Nanobody variants against a cystatin domain-containing protein

Target, a cystatin domain-containing protein: MSSIPDAEPARPWRPQDGPRPTVWTWPRTDRPALRVMSGGQWRHASVIARQDWADGTVRYQVEVDLRGDTATRIALYQWPQPGLAVARRSAHEPTQRVDETWQGDMPHRGPVEAGPRRSGESG

Starting nanobody, numbered sequentially along its chain: EVQLLESGGGEVQPGGSLRLSCAASGFTFSDNPMSWYRQAPGKQREWVSYIDTDGTAWYAESVKGRFTISRDNAKNTLYLQMSSLRAEDTAVYYCAKPDYSPRHIDFGPTNMVWGQGTLVTVKP

This is the structural model for those sequences.
């Protein structure tokens, strides 16, 4: 068995990546959890959201303490990968976030670009 | 029950064109984004194109400029117009929609409803 590599983070969604992903969240009291390999250690990560991207890939937005010093940060990881493992499943069904004001995006996100290309057909 | 039925596959010469269709039933077609995927022999299924409910479309880099996805909401039909076909486009092509029904799949793939597929063969 080869050693497990550190988990590879993903960049936040940008308009050139296609449509905004479909976002799923859980109650704050019953979030799923991942283990994230970082610096040769499994770190606990609370799952804030699951993102289903138009190209069929899945990414998890998590709150994780990568250094083990209790300072957590928001990170995004594509699932699956060797550096990620399931730590805990939720007992609750997730809820789809359906509005443009979702706030659980990655840190350092710039302003939302005006006029996403999804709009423009009249009803 | 949701059904997706692809048609229009066949053999074609390099540089040729084909139009694939996907007849959809069992759901409100106009409320759902739709996708095409393909699977070449011995390879994993890969995404080809996506169209949102408003007709906005996105494409995998390998097919941009050659393929056009479209939808006819009145006919509940998804299309893929393929042009400038190459040998590497040989694959079974699948129509797909995401299934957003609630379920206990915290760490699974995107749950998709798939059609049966239609074979496209680009002759050498």
């Amino acid at each position: 068995m080869s050693s497990i590599p550190d988990a590879e983070p993903a960049r936040p969604w940008r308009p050139q990546d296609g449509p905004r992903p479909t976002v799923w969240t859980w109650p704050r009291t019953d979030r799923p959890a991942l283990r994230v390999m970082s610096g040769g250690q499994w770190r606990h990560a609370s799952v804030i959201a699951r993102q289903d991207w138009a190209d069929g890939t899945v990414r998890y937005q998590v709150e994780v303490d990568l250094r083990g010093d209790t300072a957590t940060r928001i990170a995004l990881y594509q699932w699956p990968q060797p550096g990620l493992a399931v730590a805990r499943r939720s007992a609750h069904e997730p809820t789809q976030r359906v509005d443009e004001t979702w706030q659980g995006d990655m840190p350092h996100r710039g302003p939302v670009e005006a006029g996403p290309r999804r709009s423009g057909e009249s009803g | 029950e949701v059904q997706l039925l692809e048609s229009g596959g066949g053999e074609v010469q390099p540089g040729g064109s084909l139009r694939l269709s996907c007849a959809a039933s069992g759901f409100t077609f106009s409320d759902n984004p739709m996708s095409w995927y393909r699977q070449a022999p011995g390879k994993q299924r890969e995404w080809v194109s996506y169209i949102d409910t408003d007709g906005t479309a996105w494409y995998a880099e390998s097919v941009k400029g050659r393929f056009t996805i479209s939808r006819d909401n009145a006919k509940n039909t998804l299309y893929l117009q393929m042009s400038s076909l190459r040998a590497e486009d040989t694959a079974v092509y699948y129509c797909a929609k995401p299934d957003y029904s609630p379920r206990h799949i915290d760490f699974g793939p995107t749950n998709m409803v798939w059609g049966q597929g239609t074979l496209v063969t680009v002759k050498p």

All structures and binding effects described here come from computational prediction, not from experiments.

1. Y50V/D52E/G108F alters the starting nanobody, the initial reference. Its Tyr50 rests on target Pro19 and Ala54, its Asp52 grazes Arg118, and its Gly108 backbone hydrogen-bonds to Arg50. The variant ranks far worse and cannot be placed reliably on the target. Lost aromatic contact or crowding at position 108 could be responsible.

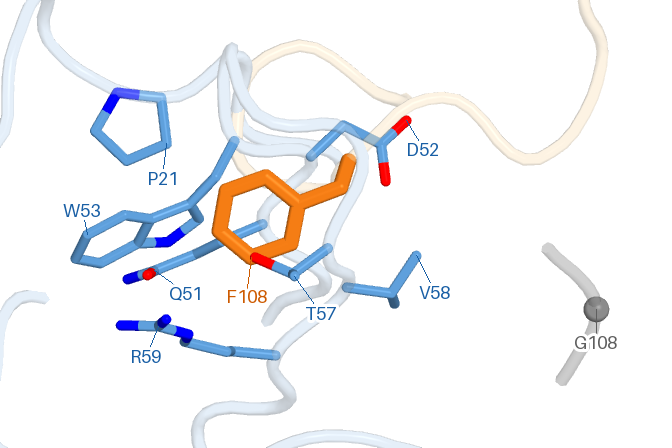
G108F is overlaid on the reference pose near target Asp52, Trp53 and Val58, with the old residue gray, the new orange and the target blue. The close-ups each come from a single predicted structure, whose polar contacts are dashed; the text goes by what most predictions agree on, which may be fewer bonds.

2. P98R/I105L/T110L changes CDR3, where Pro98 has no stable contact, Ile105 brushes target Arg50 and Thr110 lies against target Asp52. Predicted affinity is higher, and this becomes the reference. Arg98 hydrogen-bonds to target Thr22 and the Trp53 backbone, Leu105 fits against Trp24, Arg50 and Pro94, and Leu110 meets Asp52 and Gly56. All three gain contacts, so each may contribute.

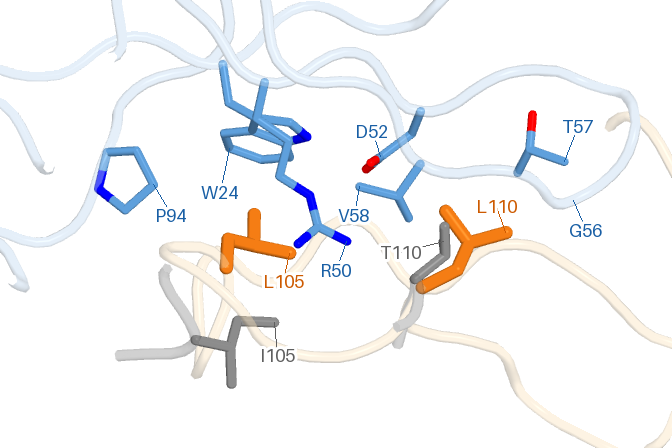
I105L/T110L is shown with target Trp24, Arg50, Asp52 and Pro94.

3. D54E/L105Y/L110P replaces both new leucines and binder Asp54, which has no steady partner. The variant outperforms the reference in silico and replaces it. Glu54 remains free, Tyr105 hydrogen-bonds to target Trp24 and Asp52, and Pro110 touches Asp52 and Val58. Binder Arg98 gains a salt bridge to target Asp52, perhaps because proline stiffens the loop favorably.

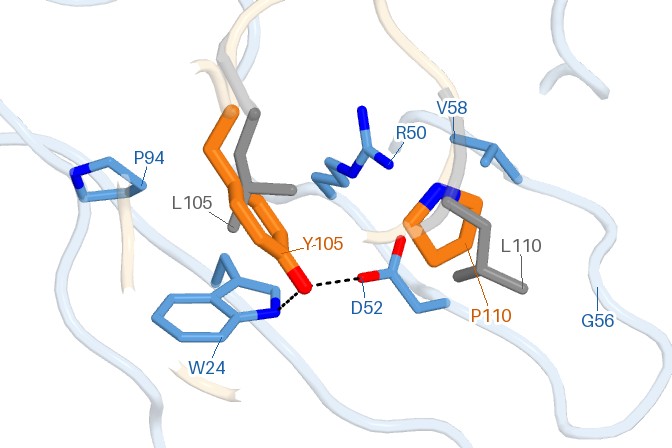
L105Y/L110P is shown with target Trp24, Asp52 and Val58.

4. W58Y/D106L/F107Y affects binder Trp58, lying on target Gly18 and Pro19; Asp106, salt-bridged to target Arg89; and Phe107, nestled among target Pro32, Leu34, Tyr60, Trp79 and Val86. Predicted affinity is far lower, and no dependable pose emerges. The largely nonpolar pocket may reject tyrosine's hydroxyl, although the other substitutions could also matter.

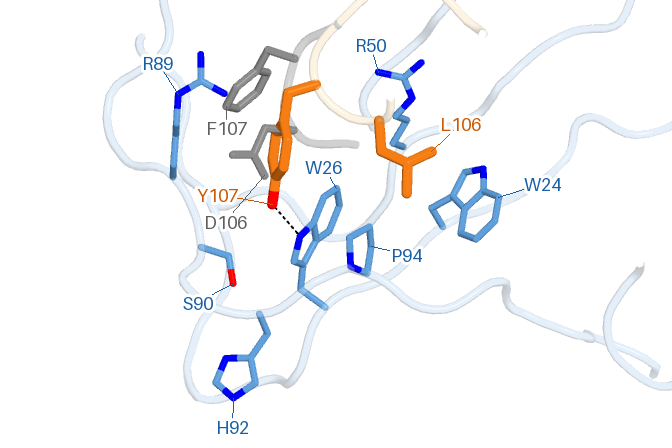
D106L/F107Y appears with target Trp26, Arg50 and Arg89.

5. H104R/Y105L/D106I replaces the binder's unengaged His104, Tyr105 on target Trp24, and Asp106 beside target Arg89. Together they are predicted to be harmless but no better, so the reference stays. In a shifted pose, Arg104 is free, Leu105 only skims target Arg50, and Ile106 meets Trp26, Pro32, Arg89 and Ser90. Nonpolar contact may offset the lost salt bridges of binder positions 98 and 106.

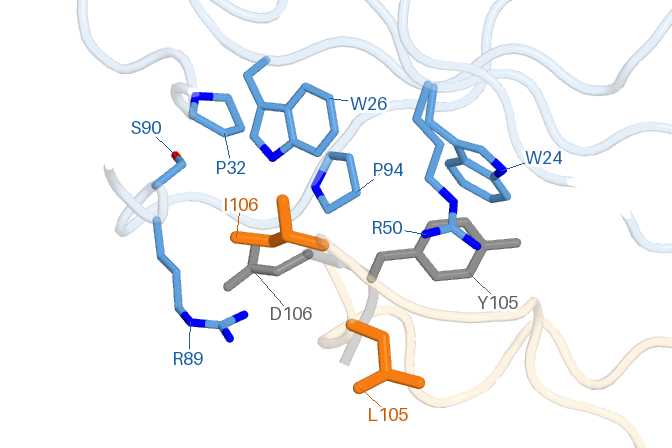
Y105L/D106I appears with target Trp24, Trp26, Arg50 and Arg89.

6. D31S/Y105F/G108R changes binder Asp31, Tyr105 and Gly108, whose target partners include Arg117, Asp52 and Arg50, respectively. The variant ranks worse. Phe105 retains the ring's packing without the hydroxyl's bonds, Ser31 disengages, and Arg98 loses its salt bridge as the pose moves. A bulky arginine at 108 may displace the loop.

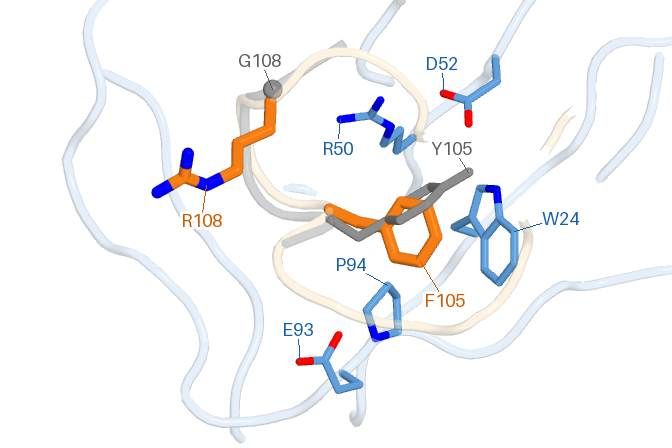
Y105F/G108R is drawn with target Trp24, Arg50 and Pro94.

7. P110T alone restores threonine where proline touches target Asp52 and Val58. It is predicted to diminish binding. Thr110 hydrogen-bonds to the target Gly56 backbone but gives up that packing, suggesting that proline's shape or rigidity is worth more than the polar contact.

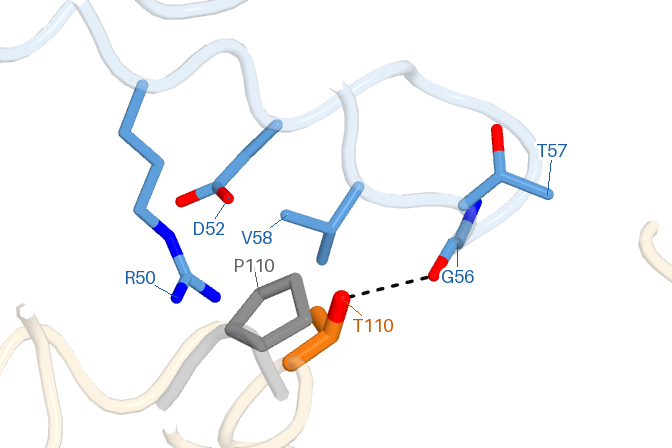
P110T is drawn with target Asp52, Gly56 and Val58.

8. W58Y/Y100T/G108L alters binder Trp58 on target Gly18 and Pro19, Tyr100 on Thr22 and Pro116, and Gly108 at Arg50. It underperforms by a wide margin in silico. Tyr58 and Leu108 keep the same partners, while Thr100 loses contact. Reduced aromatic surface and a less flexible backbone at 108 are both plausible causes.

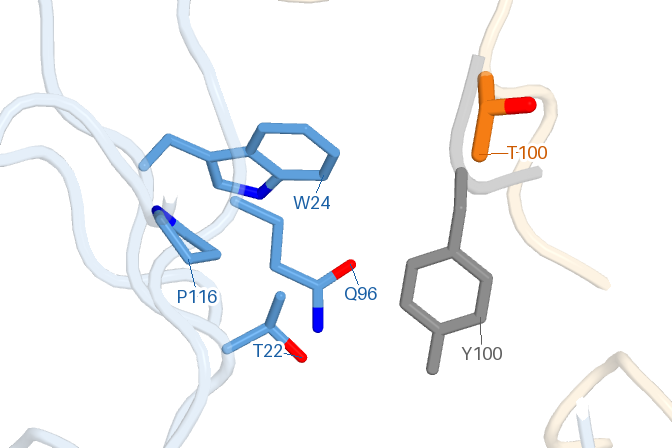
Y100T is shown with target Thr22, Trp24 and Pro116.

9. Y105L alone removes the tyrosine that hydrogen-bonds to target Trp24 and Asp52. It is predicted to boost binding and is carried forward. Leu105 still contacts target Trp24, Arg50 and Pro94, and its backbone now bonds to Arg50 and Tyr60. Binder Pro102 and Asp106 also gain packing, so leucine may let the loop seat more closely. The gain in variant 3 therefore probably comes from its other substitutions.

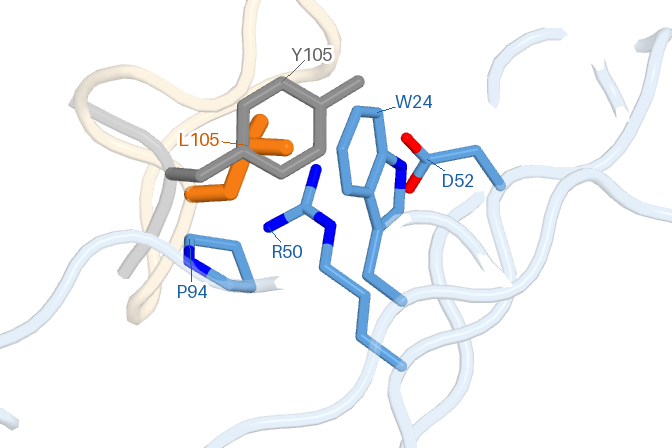
Y105L is shown with target Trp24, Arg50, Asp52 and Pro94.

10. P109Q replaces a binder proline that only grazes target Arg50. Predicted affinity is much lower. Gln109 lightly touches target Arg50 and Pro80, so contacts do not explain the drop. Proline may instead hold the loop in shape.

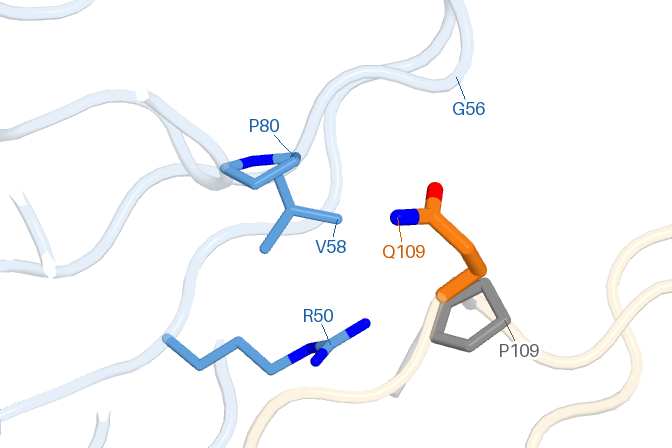
P109Q appears with target Arg50 and Pro80.

11. Y50M/D106Y/G108Q changes binder Tyr50 on target Pro19 and Ala54, Asp106 against Trp26, Pro32 and Arg89, and Gly108 at Arg50. The combination is predicted to be very harmful. Tyr106 adds hydrogen bonds, but Met50 loses target Ala54, and Phe107 loses Pro32 and Val47. Larger neighbors may lever Phe107 partly out of its pocket.

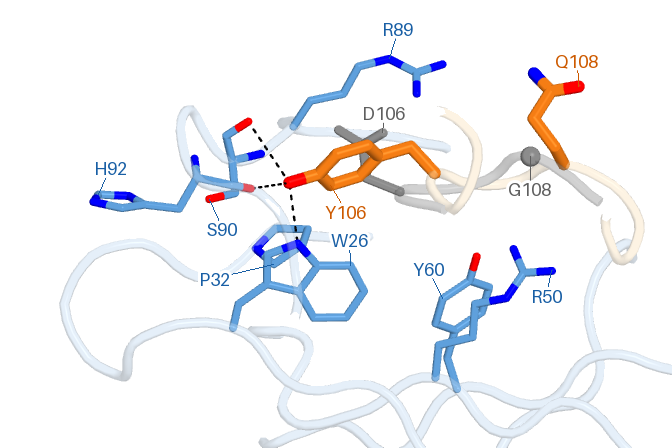
D106Y/G108Q appears with target Trp26, Arg50 and Arg89.

12. D31N/F107P/G108R replaces the binder's now unengaged Asp31, the pocket-filling Phe107 and Gly108, bonded to target Arg50. The variant ranks far worse, with no reliable placement. Proline lacks both an aromatic ring and a backbone NH, a likely handicap at 107, though Arg108 may contribute.

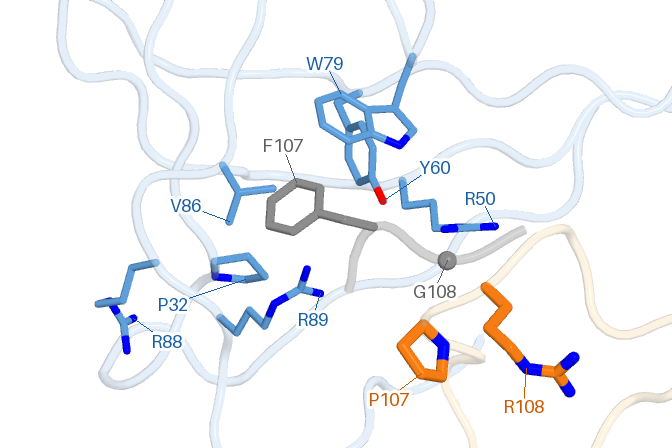
F107P/G108R is overlaid on the reference pose near target Arg50, Tyr60 and Trp79.

13. D31P/Y100F/D106Y alters the binder's free Asp31, Tyr100 on target Thr22, and Asp106 against target Trp26, Pro32 and Arg89. It underperforms in silico. Pro31 stays free and Phe100 keeps its partner, but Tyr106 misses target Pro32, and Leu105 loses its backbone bond to Tyr60. A ring at 106 may disturb the adjoining backbone.

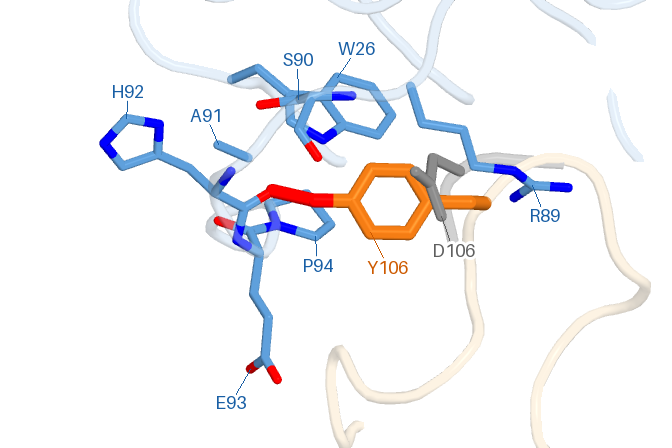
D106Y is drawn with target Trp26, Arg89, Ser90 and His92.

14. F107E alone replaces the ring enclosed by target Pro32, Leu34, Val47, Tyr60, Trp79 and Val86. It is predicted to diminish binding sharply, and the pose becomes uncertain. The likely cause is lost hydrophobic packing, compounded by the cost of burying a charge.

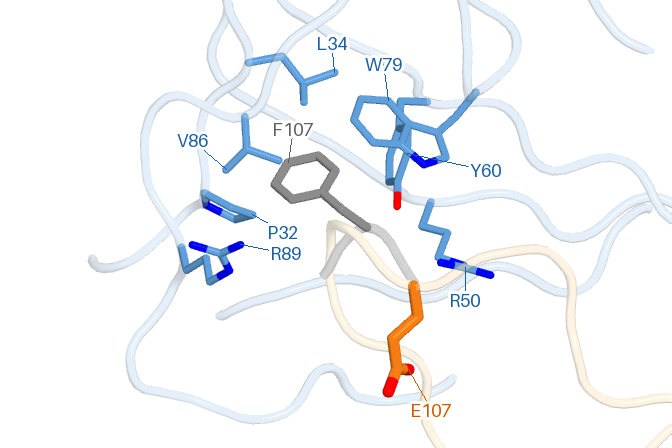
F107E is drawn with target Leu34, Tyr60, Trp79 and Val86.

15. E54D/W58Y/P109G changes the binder's free Glu54, Trp58 on target Gly18 and Pro19, and Pro109 near target Arg50. Predicted affinity is far lower. Asp54 stays free and Tyr58 keeps both partners, but the pose shifts and binder Pro102 and Pro110 lose contacts. Gly109 bonds to target Arg50 yet may loosen the loop, consistent with variant 10.

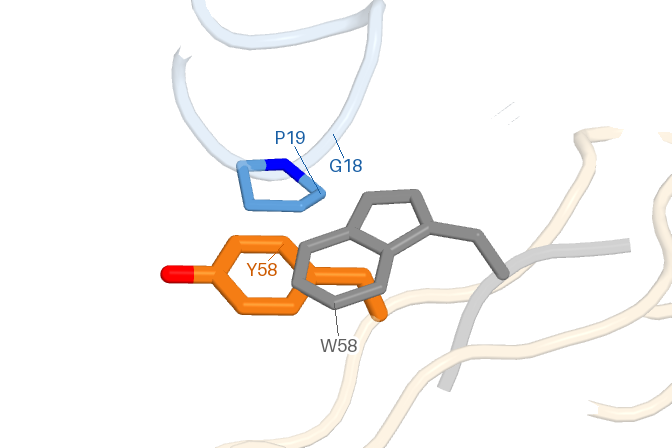
W58Y is shown with target Gly18 and Pro19.

16. D31Y/S35M/G108D alters the binder's free Asp31, Ser35 at the edge of target Ala54, and Gly108 at target Arg50. It ranks far worse. The substituted positions keep their contacts and Tyr31 reaches target Met106, but the pose moves, taking binder Pro102 and Leu105 off target Trp24. A side chain at 108 may again distort the loop.

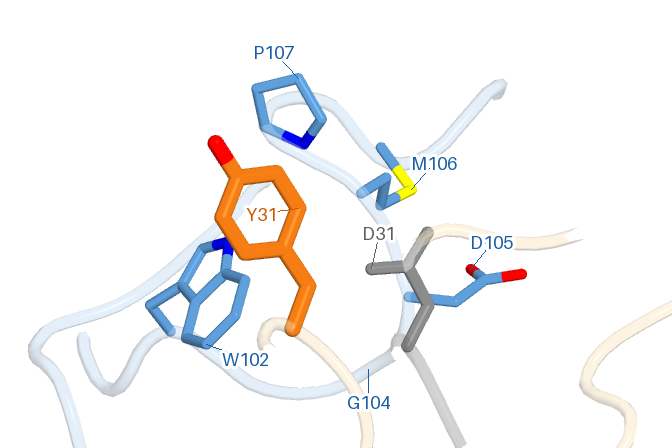
D31Y is shown with target Trp102, Met106 and Pro107.

The best design is variant 9, which carries D54E/P98R/I105L/T110P, ranks far better than the start and has a confidently predicted interface.

Final sequence: EVQLLESGGGEVQPGGSLRLSCAASGFTFSDNPMSWYRQAPGKQREWVSYIDTEGTAWYAESVKGRFTISRDNAKNTLYLQMSSLRAEDTAVYYCAKRDYSPRHLDFGPPNMVWGQGTLVTVKP

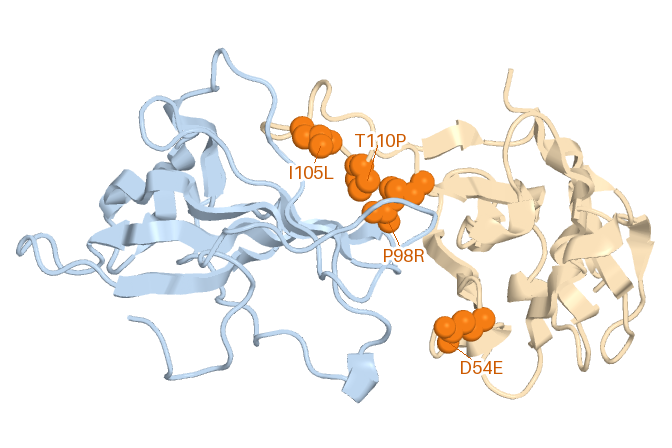
The final complex shows the target in pale blue and the binder in pale orange, with side chains that differ from the start as orange spheres.

The predictions favor an interface centered on CDR3. Binder Phe107 fills the hydrophobic pocket around target Leu34, Tyr60 and Trp79, and leucine at 105 suits the Trp24, Arg50 and Pro94 surface better than tyrosine. Prolines at binder 109 and 110 are each supported by a single substitution, probably because they shape the loop. Binder Arg98 offers a hydrogen bond to the target Trp53 backbone, though its benefit is never isolated.

The predictions also favor keeping binder Gly108 and the aromatic Tyr50, Trp58 and Tyr100, which cover target Gly18, Pro19, Thr22 and Ala54. Every variant changing one of these ranks worse, although always alongside other substitutions. Binder position 106 accommodates aspartate and, in one combination, isoleucine, while both tyrosine variants underperform. The clearest things to avoid are a negative charge at 107 and the loss of Pro109, and added contacts do not appear to compensate for unseating the loop.